Fitting a helical minibinder to the loops of an alpha/beta hydrolase

A protein surface made largely of loops poses an awkward chemical problem. Its exposed backbone groups and polar side chains are well satisfied by water, and a binder must replace that water with suitable partners while also finding nonpolar surface to bury. The site considered here, on an alpha/beta hydrolase, was of this kind, with several acidic residues scattered among its loops and short stretches of helix. The structures and binding outcomes that follow were all estimated by computation, and none was measured in an experiment.

The target sequence, which may represent one domain of the enzyme, was: MNPRVFIVHGWGAYPQDDWIPWLKSQLEDKGCEVYNPSMPDTEHPKIETWVQLLTKLVGEINETTYFVGHSIGCQTILRYLESLPSGKKVGGVVLVAPWVHLLPECVPTPEDKKIAHPWLTTPINWEKIKTHTNQITTIFSDNDGCVPLTDADIFQTRLETTPLIEHDKGHFSGSDNITELPSALSAVLNMIH

The starting design was a minibinder of 63 residues: MTAIEEIERLAREDRHEELKRYANAVLRRDPSLIERVRELTNSSEYSYRARRTMFRAIRKREQ

Predicted complex (target, then binder):
């Protein structure tokens, strides 16, 4: 029926932040059902609680179910996908500033490092994730203060998809003045067709 | 009240849009304050979002 698009925000963010309201509006204008939940305890994100909420909200999936993540929201989507029963398929995922490493200035305090530690050290089952969709797009910025650009190579190798590298987009956040993201919109729309 | 004290207040009160605008304006006018604002980004007194907002203002001056 109508494509469903789930948008998962980043650490310390809310569904009304960054480019998320803009993307939601654009996708709704194209007939998509868009869900941009407020993830629990955004200042202290936990794998279990973020994946659990996403799982509850998504419910039954099919090949017209799509996901867009920002930063830690990308990890949430990936870990959600690896938890799916064998044989289940989603339509695709768009990962904006995904990471497996974080630069020190993004996690400057001991508390920041403690919060990030499970996200940085819990293995990701890349092969399992690829069994649940063949439409994966990753988007990186060449001057991201949180995500080393070498992580784009890791995602390319692991997910077998060529990353889109944007110029001068920081961490794709509202504080970097990124309130629209046409590349993410195009990626989702291309997957839906 | 000093520029740094106002930044601290906005950060403590989680007034993120005002913090973004004010910190950018302050650091544009007086880049010598960059290291003082950086000290705030290393303090667990402020929310992660507030600290990231201040860090981004610093980064714009260092680009």
């Amino acid at each position: 029926m109508n494509p469903r698009v789930f948008i998962v925000h980043g650490w310390g963010a809310y569904p009304q932040d960054d480019w998320i309201p803009w993307l939601k509006s654009q996708l709704e204008d194209k007939g998509c059902e868009v869900y941009n939940p407020s993830m629990p305890d955004t200042e202290h994100p936990k794998i279990e609680t973020w994946v659990q909420l996403l799982t509850k909200l998504v419910g039954e999936i099919n090949e017209t179910t799509y996901f867009v993540g920002h930063s830690i929201g990308c990890q949430t989507i990936l870990r959600y996908l690896e938890s799916l029963p064998s044989g289940k398929k989603v339509g695709g995922v768009v990962l904006v500033a995904p990471w497996v490493h974080l630069l020190p200035e993004c996690v400057p305090t001991p508390e920041d490092k403690k919060i990030a530690h499970p996200w940085l050290t819990t293995p990701i089952n890349w092969e399992k994730i690829k069994t649940h969709t063949n439409q994966i797009t990753t988007i990186f910025s060449d001057n991201d203060g949180c995500v080393p650009l070498t992580d784009a190579d890791i995602f390319q190798t692991r997910l077998e998809t060529t990353p889109l590298i944007e110029h001068d987009k920081g961490h794709f956040s509202g504080s970097d003045n990124i309130t629209e993201l046409p590349s993410a919109l195009s990626a989702v729309l291309n997957m839906i067709h | 009240m000093t520029a740094i004290e106002e930044i601290e207040r906005l950060a403590r009160e989680d007034r993120h849009e005002e913090l973004k605008r004010y910190a950018n304006a302050v650091l544009r006018r007086d880049p010598s304050l960059i290291e003082r604002v950086r000290e705030l980004t290393n303090s667990s007194e402020y929310s992660y979002r507030a600290r990231r907002t201040m860090f981004r203002a610093i980064r714009k001056r260092e680009q």

The binder met the target mainly through its fourth helix. Tyr48 lay against the target's Trp11, Cys106 and Asp112, and Phe55 against the target's Glu105. Binder residues Arg49, Arg51 and Arg56 formed salt bridges with the target's Asp17, Asp112 and Asp176, respectively, while Arg52 and Arg59 donated hydrogen bonds to the target backbone. Lys20 reached the site from the second helix. Every swap was made in the binder, and each candidate was compared with the parent sequence, meaning the best design found up to that point.

The first candidate carried Ile34Leu, which was predicted to weaken binding. Ile34 sat in the third helix and had no steady contact with the target, yet the leucine variant could not be placed on the site with confidence. Moving a side-chain branch can alter packing within a small protein, but the interface contacts did not explain this result.

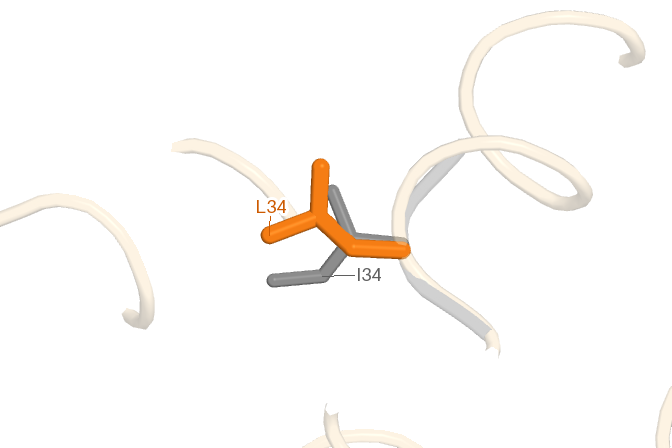
Ile34Leu laid onto the parent's pose, with the old side chain gray and the new one orange; target residues, blue in these close-ups, are too distant to appear here. Each close-up shows one of several predicted models, with close polar atoms joined by dashes; the discussion ignores those that don't recur across predictions.

Asn42Pro and Arg51Val together were computed to be unfavorable. Asn42, in the third helix, had only grazed the target's Pro108 and Thr109, whereas Arg51 had paired with the target's Asp112. No reliable pose emerged for the variant. Valine cannot form a salt bridge, and proline lacks the amide hydrogen used in helical hydrogen bonding, so either swap could have been responsible.

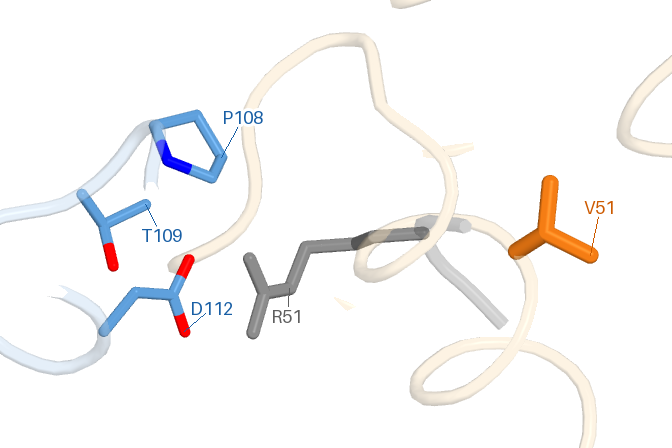
Arg51Val beside the target's Pro108, Thr109 and Asp112.

A candidate combining Arg49Val with Arg52Ser was predicted to bind more weakly. Arg49 had rested on the target's Gly12, paired with Asp17 and used its own backbone to hydrogen-bond to Glu43. Arg52 had lain against the target's Cys106 and bonded to the backbone of Glu105. The variant's placement was uncertain, plausibly because two short, uncharged side chains could not span the same distances.

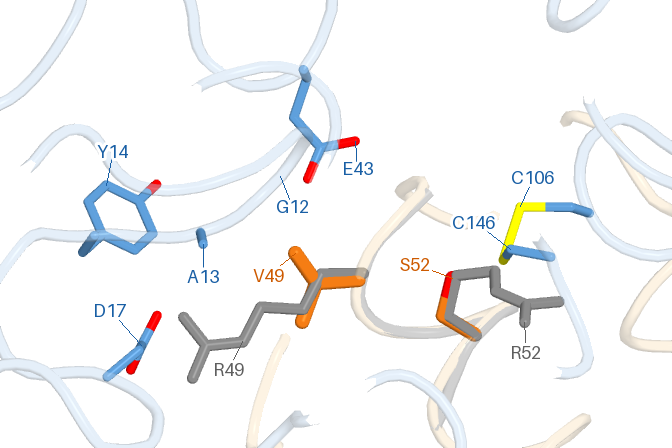
Arg49Val and Arg52Ser laid onto the parent's pose, near target residues including Gly12, Asp17, Glu43 and Cys106.

Arg59Asn, made alone, was predicted to weaken binding. Near the end of the fourth helix, the arginine had hydrogen-bonded to the backbone of the target's Asn143 and packed against Gly145. Asparagine can also donate a hydrogen bond, but it is much shorter and offers little packing surface. That may be why the model found no dependable arrangement for this complex.

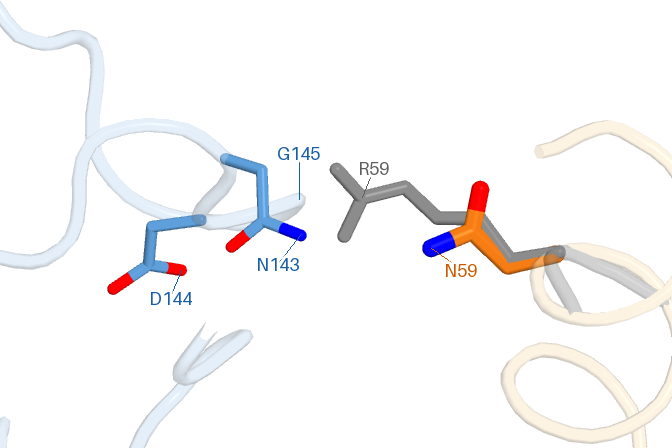
Arg59Asn laid onto the parent's pose, with the target's Asn143, Asp144 and Gly145.

The single swap Arg49His was computed to be unfavorable, and it left the binder without a well-defined position. Histidine is shorter than arginine and mostly uncharged at neutral pH, making it a poor partner for the target's Asp17. Since nothing else had changed, the result suggested that the reach or charge of Arg49 helped to hold the starting orientation.

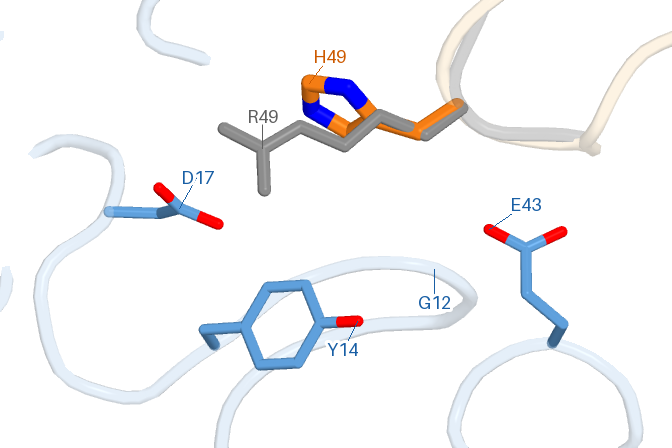
Arg49His laid onto the parent's pose, with the target's Gly12, Tyr14, Asp17 and Glu43.

With Tyr48Ala, the binder was predicted to bind more weakly. The tyrosine had packed against the target's Trp11, Cys106 and Asp112, with a hydrogen bond to the backbone of Cys106 and another from its own backbone to the target's Glu43. Alanine removed the ring and hydroxyl at once, and no convincing pose was obtained. A methyl group was probably too small to fill this space.

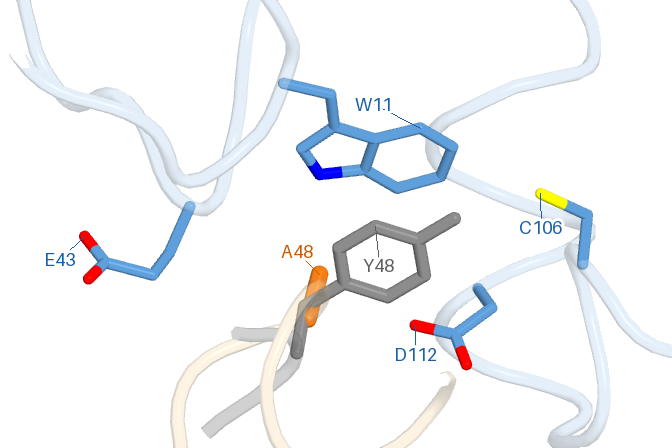
Tyr48Ala among the target's Trp11, Glu43, Cys106 and Asp112.

Ser43Leu and Ser47Lys, both in the loop before the fourth helix, were jointly predicted to weaken binding. The serines had only brushed the target, the first at Thr109 and the second at Glu43, and the variant's position could not be established. Such faint contacts explained little. Serine often supports turns and caps the start of a helix, so a disturbance of the binder's own shape was one possibility.

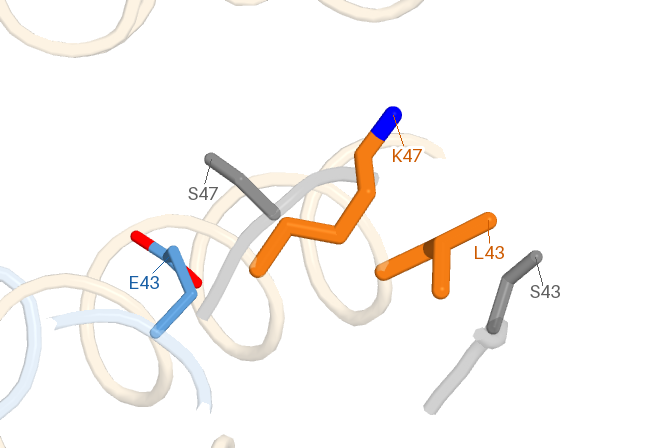
Ser43Leu and Ser47Lys laid onto the parent's pose, with the target's Glu43.

The pair Lys20Ile and Ser44Arg left predicted binding about the same. Lys20 had hydrogen-bonded to the backbone of the target's Gly174 and leaned on Ser175, whereas Ile20 made no steady contact. In the binder's loop, Ser44 had skimmed the target's Thr109, and Arg44 instead lightly touched Glu105 and Gly145. The binder had adopted a different pose with no clear advantage, and the parent sequence was retained.

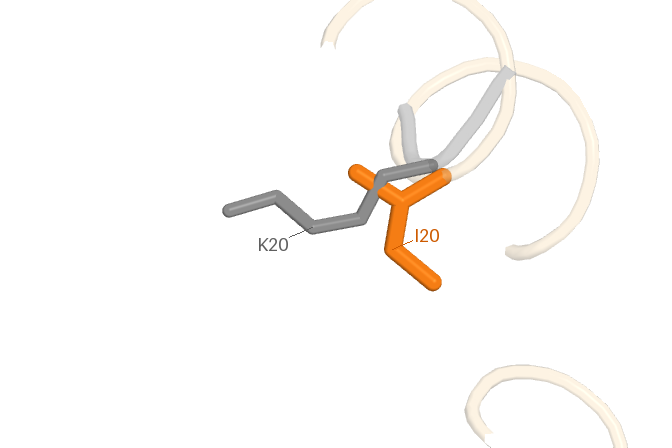
Lys20Ile with the old binder laid onto the new pose, where no target residue is close enough to be drawn.

Tyr48Phe combined with Arg49Leu was computed to be unfavorable, and the resulting pose was unreliable. Phenylalanine preserved the ring that had lain against the target's Trp11 but lacked the hydroxyl, while leucine gave up the charge that had paired with the target's Asp17. The other results at position 49 made leucine a reasonable suspect, although this candidate could not separate the two effects.

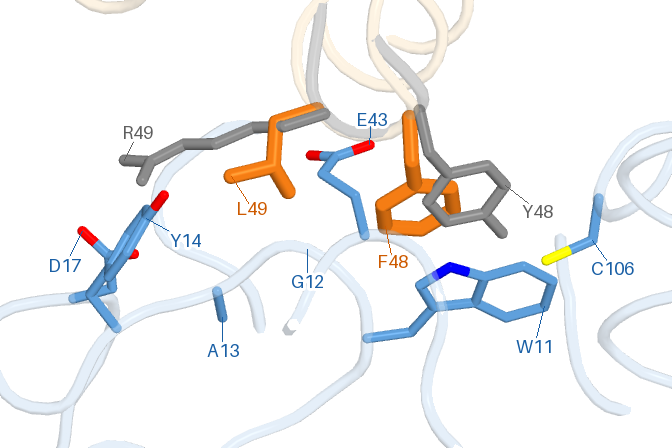
Tyr48Phe and Arg49Leu laid onto the parent's pose, near target residues including Trp11, Gly12, Asp17 and Cys106.

A candidate bearing Arg59Trp and Lys60Met was predicted to bind more weakly. Arg59 had engaged the target's Asn143 and Gly145, and Lys60 had only just reached the target's Asn177. The swaps put a bulky indole and a nonpolar chain opposite polar loops and removed two positive charges. Either shape or charge might have accounted for the lack of a settled pose.

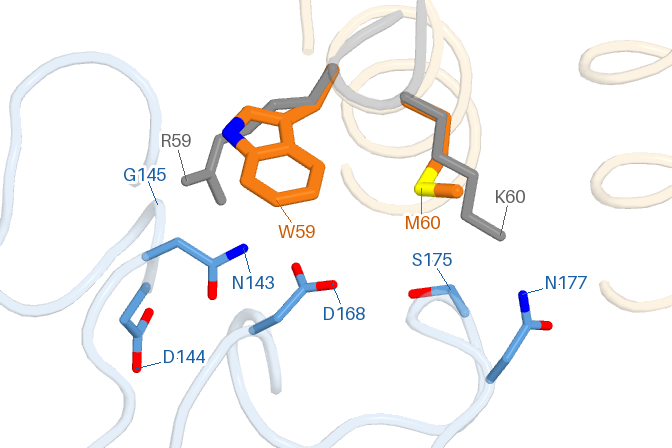
Arg59Trp and Lys60Met laid onto the parent's pose, near target residues including Asn143, Gly145 and Asn177.

Arg49Ala together with Arg59Lys was computed to be roughly neutral. The binder, however, sat differently. Ala49 packed on the target's Pro108, in place of the arginine's contacts with Gly12, Asp17 and Glu43, and Lys59 lay against the target's Asp17 instead of Asn143 and Gly145. Arg49 could therefore be spared in another orientation, which said little about its role in the original one. The starting design remained the parent sequence.

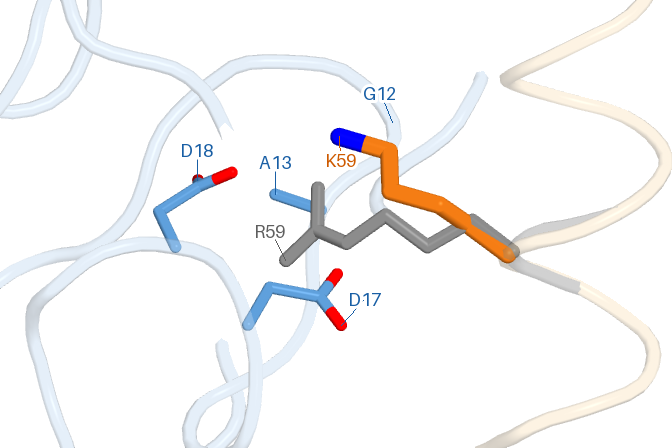
Arg59Lys with the old binder laid onto the new pose, beside the target's Gly12, Ala13, Asp17 and Asp18.

Lys20Asn and Tyr48Phe together were predicted to strengthen binding greatly. Phe48 kept the packing against the target's Trp11, Cys106 and Asp112 and the backbone bond to Glu43, while losing the hydrogen bond to Cys106. Asn20 still rested on the target's Ser175 but no longer bonded to Gly174. Elsewhere, the binder's Phe55 gained packing against the target's Gly145.

Giving up hydrogen bonds need not be costly, because a polar group must shed water to form them. The plain ring may have seated more easily, or the shorter residue at position 20 may have allowed a closer approach, but neither swap was tested alone. The result did suggest that leucine had been the liability in the earlier Tyr48Phe and Arg49Leu pair. This candidate became the parent sequence, carrying Asn20 and Phe48 forward.

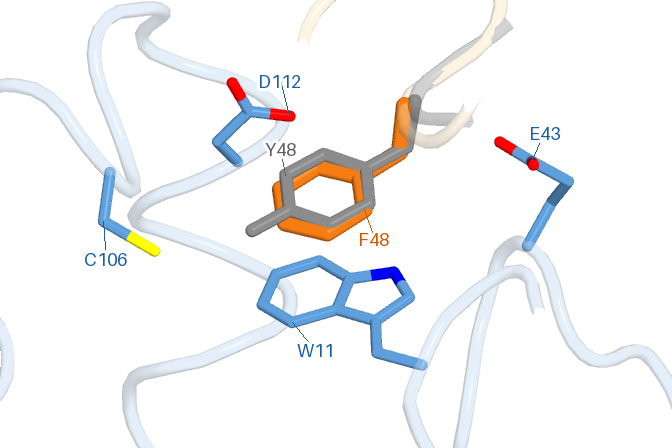
Tyr48Phe among the target's Trp11, Glu43, Cys106 and Asp112.

On this new parent, Phe48Leu with Arg56Gln was computed to be strongly unfavorable. Leu48 retained its contacts with the target's Trp11 and Glu43 but no longer packed on Cys106 or Asp112. Gln56 touched the target's Asp176 without the former salt bridge and lost Ser175. The binder's Arg49 also let go of the target's Gly12 and Glu43, and new packing between binder Arg52 and target Trp11 evidently did not compensate. Leucine appeared to cover less of the site than a flat ring, though both swaps may have contributed.

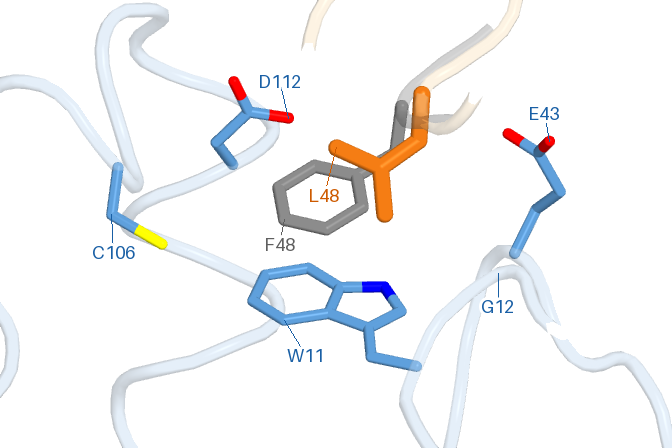
Phe48Leu with the target's Trp11, Gly12, Glu43, Cys106 and Asp112.

The candidate with Arg51Phe and Arg56Leu was predicted to bind much more weakly. The arginines had formed salt bridges with the target's Asp112 and Asp176, and neither replacement could offer a carboxylate any polar partner. No trustworthy pose was found. Hydrophobic side chains were probably ill suited to one or both of these acidic patches.

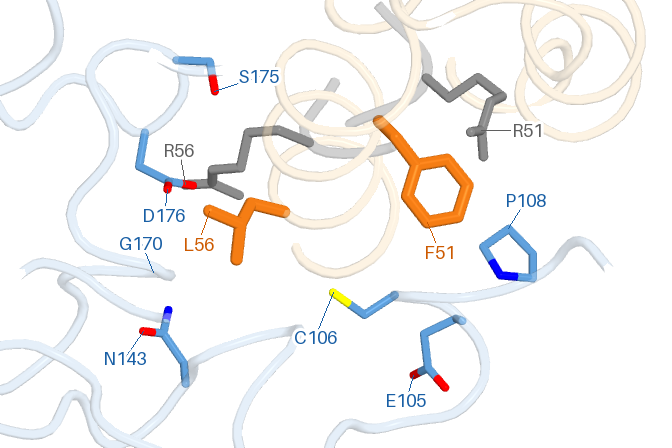
Arg51Phe and Arg56Leu laid onto the parent's pose, near target residues including Glu105, Pro108, Ser175 and Asp176.

Pairing Phe48Leu with Arg56Glu was predicted to weaken binding sharply. Leu48 again kept the target's Trp11 and Glu43 while losing Cys106 and Asp112, and the binder's Arg49 again lost the target's Gly12 and Glu43. Glu56 placed a negative charge close to the target's Asp176, where a salt bridge had been. Repulsion was a likely added cost, but the recurrence of the same losses in both Leu48 candidates pointed toward the missing ring as a shared cause.

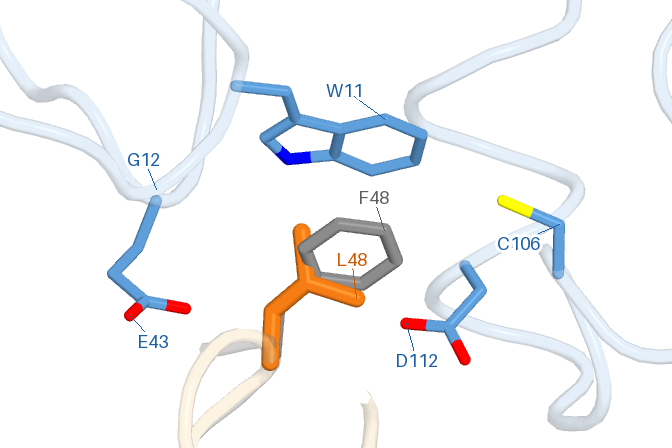
Phe48Leu, from the candidate that also carried Arg56Glu, with the target's Trp11, Gly12, Glu43, Cys106 and Asp112.

Phe48Val and Arg52Leu were together computed to be highly unfavorable, leaving the binder's location in doubt. Valine was far smaller than the ring that had spanned the target's Trp11, Cys106 and Asp112, and its branching also suits helices poorly. Leucine could not reproduce the hydrogen bonds from Arg52 to the backbone of the target's Glu105 and Cys106. Both swaps bore on the same patch, so their effects could not be distinguished.

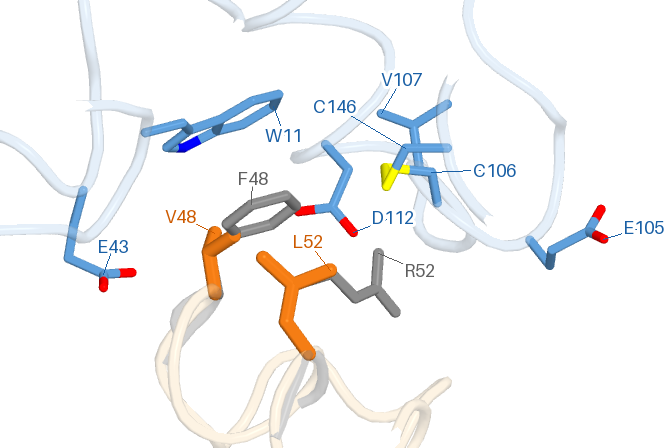
Phe48Val and Arg52Leu laid onto the parent's pose, near target residues including Trp11, Glu105, Cys106 and Asp112.

A candidate containing Asp14Asn and Arg59His was predicted to bind more tightly. Position 14, in a binder loop, had no steady target contact before or after the swap. His59 packed against and hydrogen-bonded to the target's Glu105, replacing the arginine's contacts with Asn143 and Gly145, and the pose shifted. The binder's His16 and Glu17 came to rest on the target's Ser175 and Asn177, respectively, and Asn20 exchanged its packing on Ser175 for a hydrogen bond to that residue's backbone. Meanwhile, binder Arg49 lost its links to the target's Asp17 and Glu43.

An imidazole offers both a flat face and hydrogen bonding, which may have suited this region. Removing a negative charge at position 14 might also have helped near an acidic site, so the credit could not be assigned. Both swaps were kept in the new parent sequence.

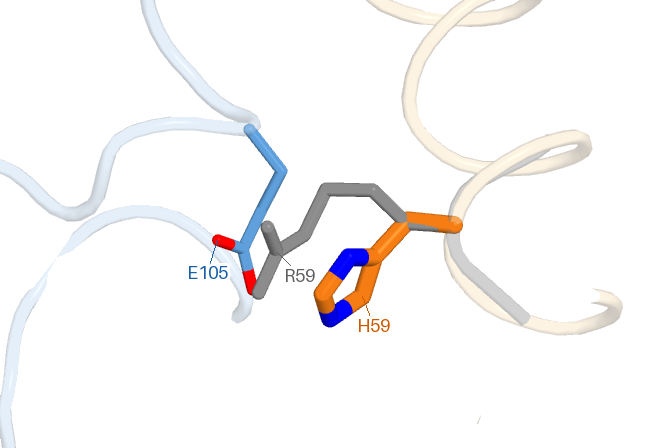
Arg59His with the old binder laid onto the new pose, beside the target's Glu105.

Arg56Thr, introduced alone, was predicted to strengthen binding. In the parent, Arg56 had packed on the target's Glu105 and formed a salt bridge with Asp176. Thr56 instead hydrogen-bonded to the target's Ser175 and packed on both Ser175 and Asp176. The pose shifted again, and binder Arg49 regained its salt bridge with the target's Asp17 and formed a hydrogen bond to the backbone of Gly12. The binder's His16 and Glu17 lost their recent contacts, while Asn20 returned from hydrogen bonding to packing on the target's Ser175.

A positive charge at position 56 was thus dispensable in this background. The compact threonine probably let the helix settle against the target loop while still supplying a polar partner. Glutamine, leucine and glutamate had been tried only on an earlier parent and alongside other swaps, so they were not direct comparisons. Thr56 was retained.

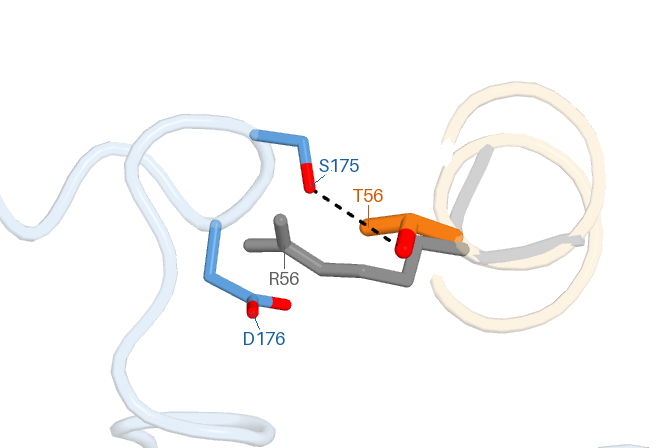
Arg56Thr with the old binder laid onto the new pose, beside the target's Ser175 and Asp176.

This candidate was the best design overall and was predicted to bind far more tightly than the starting design. It carried Asp14Asn, Lys20Asn, Tyr48Phe, Arg56Thr and Arg59His, giving the sequence: MTAIEEIERLARENRHEELNRYANAVLRRDPSLIERVRELTNSSEYSFRARRTMFTAIHKREQ

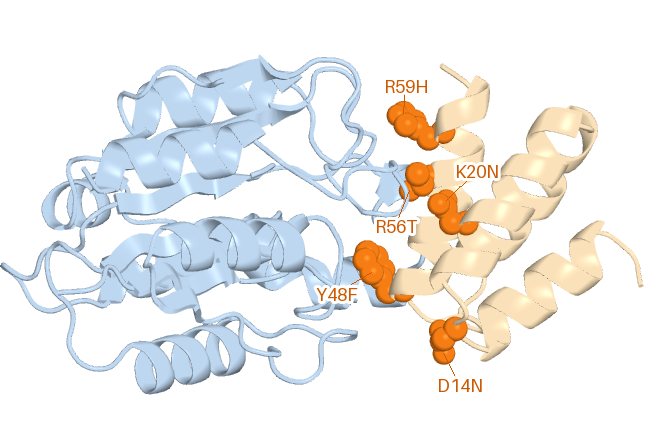
The whole final complex, with the target pale blue, the binder pale orange and the side chains that differ from the start shown as orange spheres.

The final interface was modelled with confidence. In it, His59 lay against the target's Gly145 and bonded to the backbone of Asn143, so its earlier contact with Glu105 had not persisted. Binder Arg38 formed a salt bridge with the target's Glu105, while Lys60 and Gln63 hydrogen-bonded to the target's Ser175 backbone and Asn143, respectively.

Taken together, the predictions favored a binder whose fourth helix presented an aromatic ring at position 48, with phenylalanine against the target's Trp11 and Asp112. They favored keeping arginine at positions 49 and 51, opposite the target's Asp17 and Asp112, and at position 52, beside Cys106 and Cys146, although 51 and 52 were changed only in pairs. Phe55, never varied, covered the target's Glu105 and Gly145. Compact polar residues suited the target's Ser175 loop, with threonine at binder position 56 and, less certainly, asparagine at 20. Histidine at 59 was part of a favored pair, whereas asparagine there was unfavorable. The predictions argued against small or aliphatic residues at 48, hydrophobic replacements for the arginines facing acidic groups, and a negative charge beside the target's Asp176. They also favored leaving the binder's third helix and the following loop intact, since swaps with little or no target contact could still weaken predicted binding.